Biochemist: How does a binder grip a surface where greasy side chains lie among charged ones? It has to cover the first kind without stranding the second away from water.

Structural biologist: That is the problem posed by this putative pre-16S rRNA nuclease from the Parcubacteria group, and our binder is a nanobody. Every structure and outcome here is computed, and none is measured.

Biochemist: The target sequence is: MNLLAVDFGEKNIGLAFCDTEIKLPLSLESLRVETEEQALQEISETIKSRNIELAVFGLPLNFEFKETKQSQKTRDFAAKLEEKLGVKIYFINEVLSSLLASRLKESSKNTHSSSALLLLEDYLDKLEEQAK

The starting nanobody is: EVQLQASGGGLVQPGGSLRLSCAASGITVRTYYMSWYRQAPGKQREVVATIYTDGLTLYQDSVEGRFTISRDMAKNTVYLQMNSLKPEDTAVYFCNARDIDYDGPEYWGQGTQVTVSS

Modelled complex:
């Protein structure tokens, strides 16, 4: 099964790909987009070209594990993607990026793609635990 | 069946230390978000510390620098080391496991009382 992880942001979107038969997640190049329509189009092209069956989104929650403005934007985008393509959506709880930035001393240049890779790793680890 | 067995509470003087333990069964602490919550008398239950699947730790501002959350994968156990305890830390402490899936289950352990007084 082909998975795409999406660390959604309005201007910068992290992407990672995995074939669950191989279980080797790959970071894809991050997208820089100016509009939601551009983001939807580019992610749709990736989904079609890689035969993605499940899109895994990070849902940025606050410290209390409650939804935020950013998590609502993520949900709205994922819903449009599902409506357009019929791709299945899976949400993973994620730490809000602004909360992480306030707590971290250093940050990576490829933070969005690295976050998407971590989403896939978490998903795959969960699948392995359940398959026992 | 998922069970979270919290222990290690007790009575301690201000400035003292305690270590809480949460032994998990039915899940693995590696693949769940593990948290400690607390509830003081007359207050709402609040998150104190969380350790995420990748090992990242986050803390409530009032305990940062004094409390440390950690986990032992081999024992499938999560700990809360509480140092420099204050009377304000008096509460029932609860272990929590939260699925990475937003729509997935959340599990709670029984509370363990921590009392900080002279």

Numbering runs sequentially along each chain, without an antibody scheme. Each round mutates the incumbent, the best design so far. Is Tyr59Gln/Arg98Val predicted to improve on the start?

Structural biologist: No, it is a large step backward, with no reliable pose. In the start, CDR2's Tyr59 hydrogen-bonds through its backbone to target Arg103, and CDR3's Arg98 lies against target Phe65. Valine may be too short to do likewise, but the paired mutations obscure the cause.

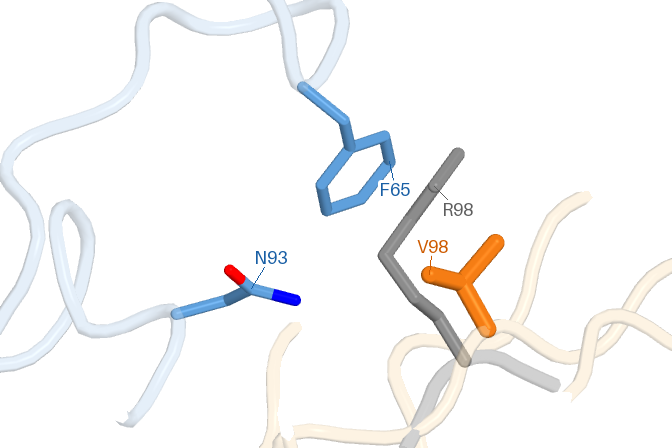
Arg98Val near target Phe65 and Asn93, with the old side chain gray, the new orange and target residues blue. Dashes in these pictures mark polar contacts in a single prediction; a bond that most other predictions lack is treated as absent in the text.

Biochemist: Does Leu58Ile lose predicted affinity?

Structural biologist: Yes, a great deal. In CDR2, Leu58 touches target Phe63, Leu99 and Arg103, whereas isoleucine keeps only Phe63. Neighbouring contacts go too, including Tyr59's bond to Arg103. Both side chains are greasy, so branching nearer the backbone probably spoils the fit.

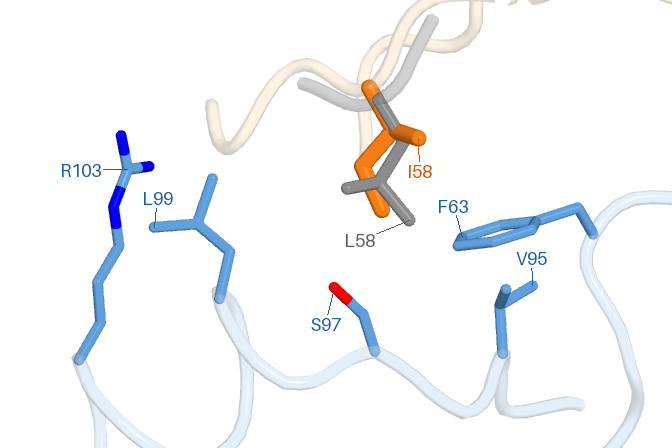
Leu58Ile with target Phe63, Leu99 and Arg103.

Biochemist: How would you categorise Leu56Val/Asp99Tyr?

Structural biologist: Strongly affinity-reducing in the prediction, with no convincing complex. CDR2's Leu56 rests on target Leu100, while CDR3's Asp99 forms a salt bridge with target Lys126 and bonds to Asn93's backbone. Tyrosine cannot supply that charge, though the shorter valine may also contribute.

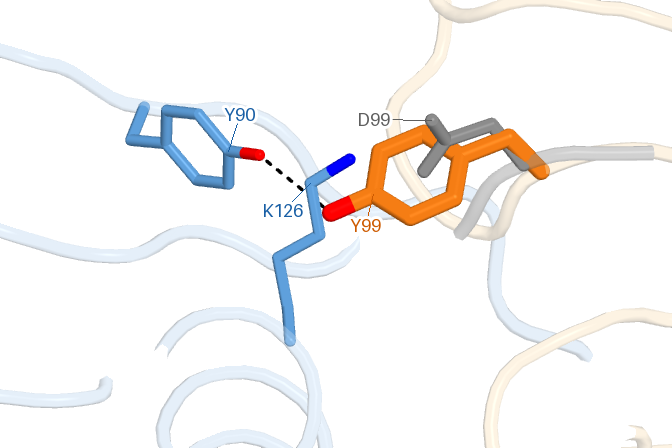
Asp99Tyr with target Tyr90 and Lys126.

Biochemist: Does Tyr52Leu/Arg98Leu compromise modelled binding?

Structural biologist: Yes, severely, and the pose becomes uncertain. CDR2's Tyr52 covers target Phe65 and Val95, and Arg98 also meets Phe65. Leucines keep things hydrophobic but may lack the shape or reach; either could be responsible.

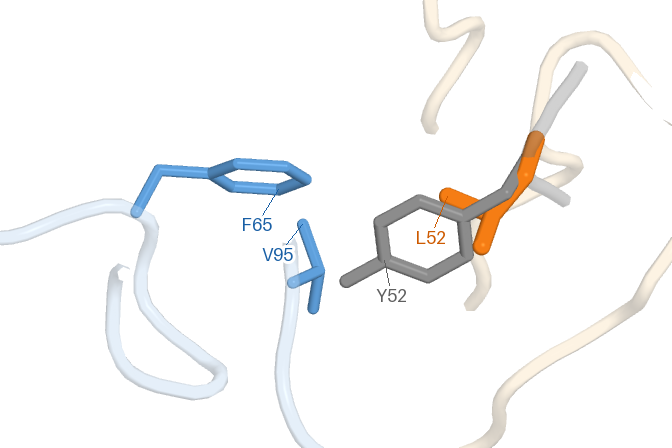
Tyr52Leu with target Phe65 and Val95.

Biochemist: Does Thr31Ile/Tyr102Trp improve binding, or is it a liability?

Structural biologist: It improves predicted binding and becomes the incumbent. CDR1's Ile31 leans on target Glu129, as threonine did. CDR3's Trp102 retains tyrosine's packing against target Leu59, Leu61, Glu67, Arg75 and Phe91, and its backbone bond to Phe91, but gives up the Glu67 hydrogen bond and Asn93 contact. Binder Asp101 gains a salt bridge to target Lys126. A broader ring plausibly suits this largely greasy patch, although neither mutation can claim the credit alone.

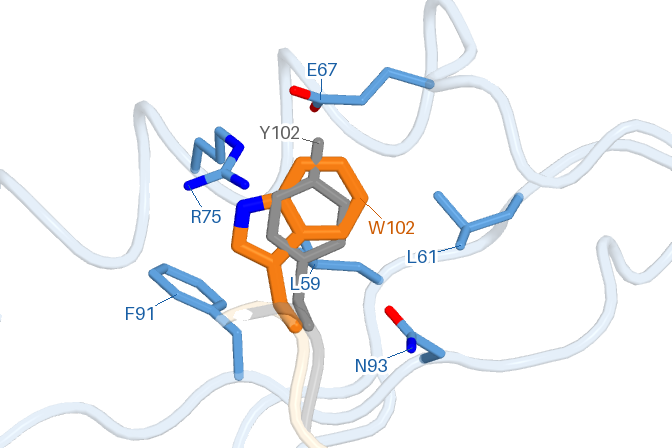
Tyr102Trp with target Leu59, Leu61, Glu67, Arg75 and Phe91.

Biochemist: Is Tyr33Trp predicted to improve on that incumbent?

Structural biologist: Yes, an improvement, and it is carried forward. CDR1's Tyr33 touched target Phe65 and Asn93, hydrogen-bonding to the latter's backbone. Tryptophan drops that bond but extends to Leu61, Glu94 and Val95. Binder framework residues Tyr37 and Val47 now meet Phe65, while Tyr52 leaves it and Trp102 leaves Leu61 and Glu67. Wider coverage apparently outweighs those losses.

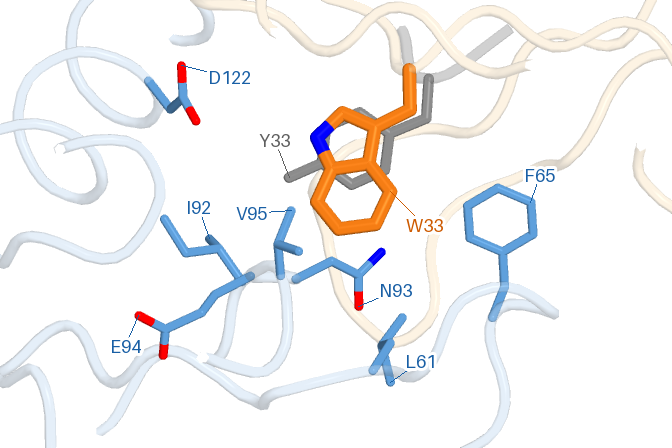
Tyr33Trp with target Leu61, Phe65, Asn93, Glu94 and Val95.

Biochemist: Does Arg30Lys/Ile100Phe lose predicted affinity?

Structural biologist: Yes, heavily. CDR1's Arg30 makes a salt bridge with target Asp125, which lysine only grazes despite having the same charge. CDR3's Phe100 keeps isoleucine's backbone bonds to target Asn93 and contacts with Asp122 and Lys126, adding Ile92. However, binder Tyr37, Thr53 and Asp54 lose their packing on Phe65, Asp122 and Leu118, respectively. The missing bridge or a displacement by the ring could explain it.

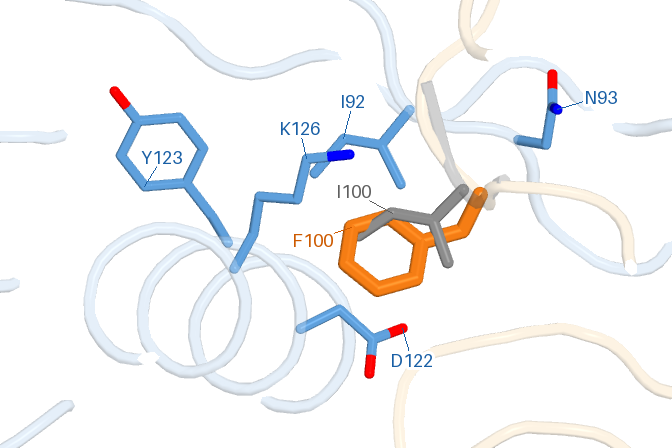
Ile100Phe with target Ile92, Asn93, Asp122 and Lys126.

Biochemist: Which category does Ser35Tyr fall into?

Structural biologist: Affinity-reducing, by a wide predicted margin. CDR1's Ser35 only brushes target Phe65, and tyrosine leaves no dependable pose. I suspect there is too little room for a ring.

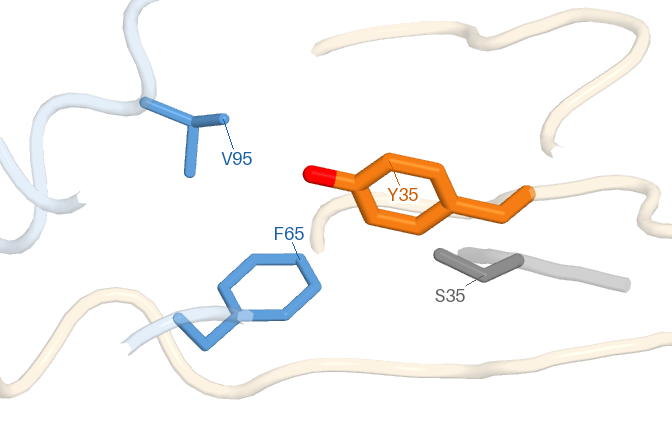
Ser35Tyr with target Phe65 and Val95.

Biochemist: Does Trp33Lys/Asp99Gln compromise binding?

Structural biologist: Yes, greatly in the model, which finds no trustworthy arrangement. Lysine puts a charge where Trp33 covers target Leu61, Phe65 and Val95, and glutamine removes the charge that pairs with Lys126. Either could be costly.

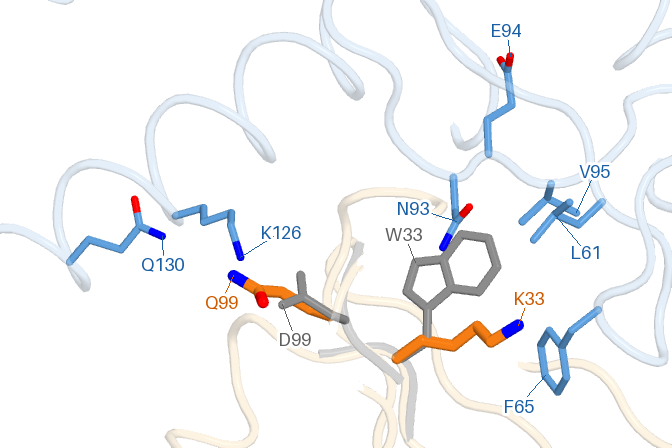
Trp33Lys/Asp99Gln laid onto the earlier design's pose, with target Leu61, Phe65, Val95 and Lys126.

Biochemist: Is Trp33Val/Asp101Tyr a help or a liability?

Structural biologist: A major predicted liability, with the docking unresolved. Valine is hydrophobic but probably cannot span Trp33's patch. CDR3's Asp101 touches and hydrogen-bonds to target Tyr90, an arrangement that a bulky ring may upset. Their effects cannot be separated.

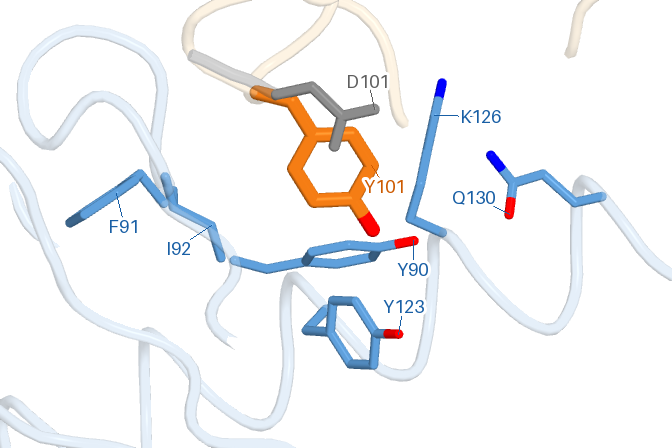
Asp101Tyr with target Tyr90, Tyr123 and Lys126.

Biochemist: Is Ile100Pro expected to beat the incumbent?

Structural biologist: No, it falls far behind and has no credible pose. Ile100 pairs backbone to backbone with target Asn93, a strand residue, and packs against Asp122 and Lys126. Proline lacks the amide hydrogen and restricts the loop, which likely breaks that pairing.

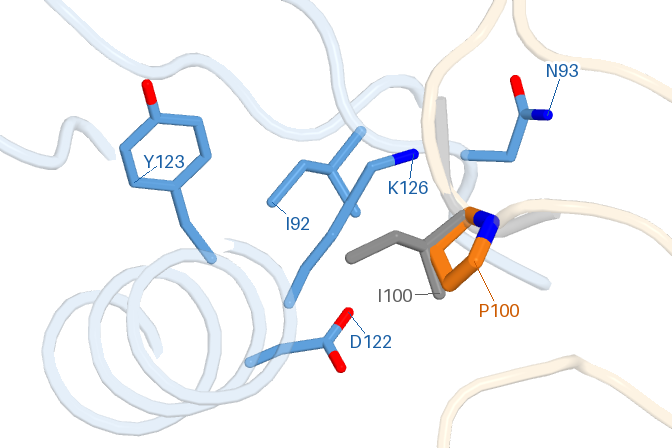
Ile100Pro with target Ile92, Asn93, Asp122 and Lys126.

Biochemist: Does Ser35Glu lose affinity?

Structural biologist: Yes, the predicted loss is large, with no settled binding mode. Glutamate brings bulk and charge where serine hardly reaches target Phe65. Taken with tyrosine, this suggests a cramped position, and burying the charge could add to the cost.

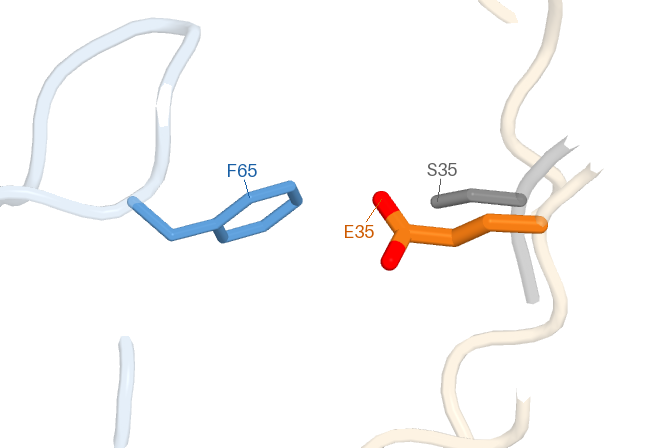
Ser35Glu with target Phe65.

Biochemist: How would you categorise Tyr59Gly?

Structural biologist: About affinity-neutral in the prediction, so the incumbent stays. The hydrogen bond to target Arg103 comes from the binder's backbone, and glycine keeps it. The ring appears dispensable, which casts suspicion on Arg98Val in the first round without proving anything.

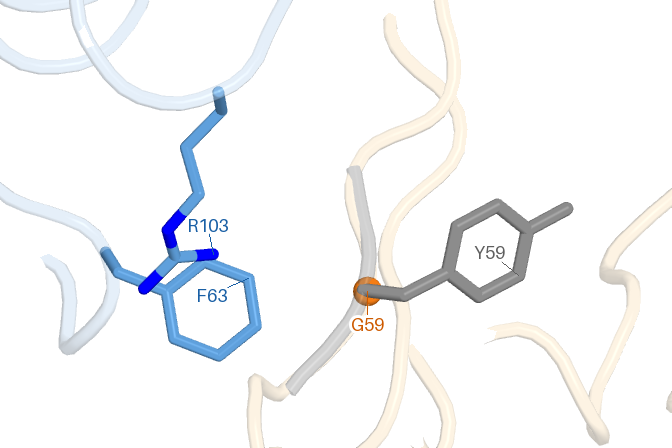
Tyr59Gly with target Phe63 and Arg103.

Biochemist: Does Leu56Ala compromise predicted binding?

Structural biologist: Yes, it does. In the incumbent, Leu56 just skims target Leu100 and Leu104, and alanine makes no lasting contact. Binder Asp54 loses target Leu118, although Thr28 gains packing and Arg30 a salt bridge with Glu129. Even light hydrophobic cover may help seat CDR2.

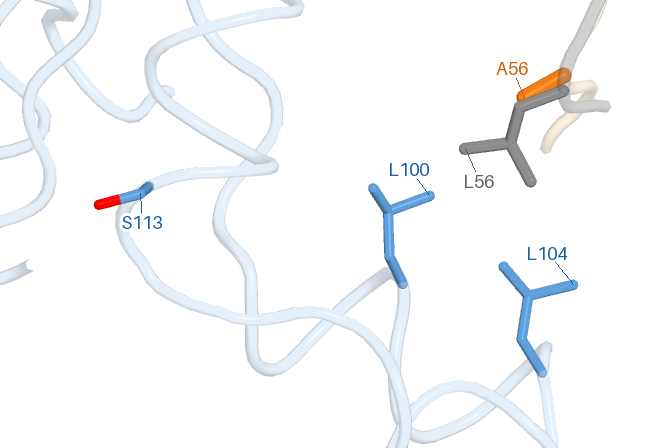
Leu56Ala with target Leu100 and Leu104.

Biochemist: Is Arg98Tyr an improvement or a liability?

Structural biologist: A serious liability in the model, leaving the pose in doubt. Arg98 lies against target Phe65, and its long, flexible, cationic side chain may suit that ring in a way tyrosine cannot. Valine and leucine fit this reading, though both came with other mutations.

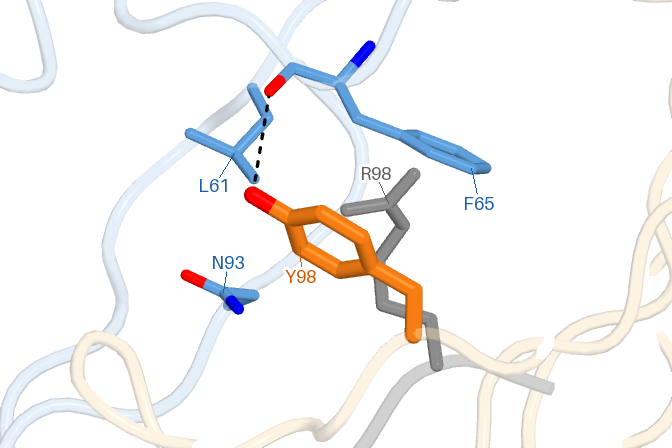
Arg98Tyr with target Leu61, Phe65 and Asn93.

Biochemist: Is Thr50Met/Asp101Tyr predicted to improve on the incumbent?

Structural biologist: No, it is far worse, with no well-defined complex. CDR2's Thr50 sits against target Phe65, where methionine may crowd it, and tyrosine again replaces the aspartate bonded to target Tyr90. Both Asp101Tyr variants fare badly, but neither isolates that mutation.

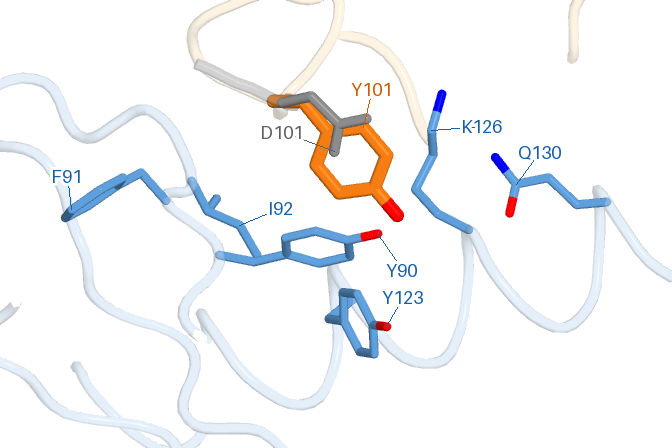
Asp101Tyr with target Tyr90, Phe91 and Lys126.

Biochemist: Which design comes out best overall?

Structural biologist: Thr31Ile/Tyr33Trp/Tyr102Trp, predicted to be far better than the start, with a confidently modelled interface.

Its sequence is: EVQLQASGGGLVQPGGSLRLSCAASGITVRIYWMSWYRQAPGKQREVVATIYTDGLTLYQDSVEGRFTISRDMAKNTVYLQMNSLKPEDTAVYFCNARDIDWDGPEYWGQGTQVTVSS

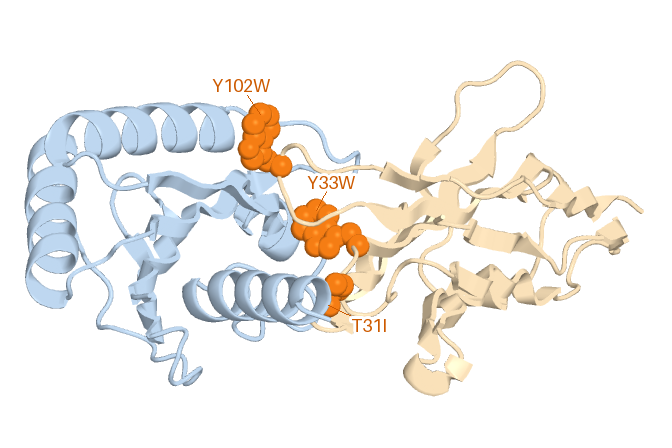
The final complex, target pale blue and binder pale orange, with side chains that differ from the start as orange spheres.

Biochemist: So what does this target want from a binder?

Structural biologist: The predictions favor broad rings on its hydrophobic patches: Trp33 over target Leu61, Phe65 and Val95, and Trp102 against Leu59, Arg75 and Phe91, the latter supported only together with Ile31. Around target Phe65, they favor arginine at binder position 98 and a small residue at 35. CDR2 does best with leucine at 58, reaching Phe63, Leu99 and Arg103, and with leucine at 56, while 59 seems to need only its backbone.

CDR3 should keep its backbone bonds to target Phe91 and Asn93. The best model also pairs binder Arg30 with Asp125, Asp61 with Arg103, Asp99 with Lys126 and Asp101 with Tyr90, though none of these is tested alone. The predictions argue against proline at 100, bulk at 35, trimming 56, and assuming that a similar side chain, such as isoleucine at 58, will fit the same space.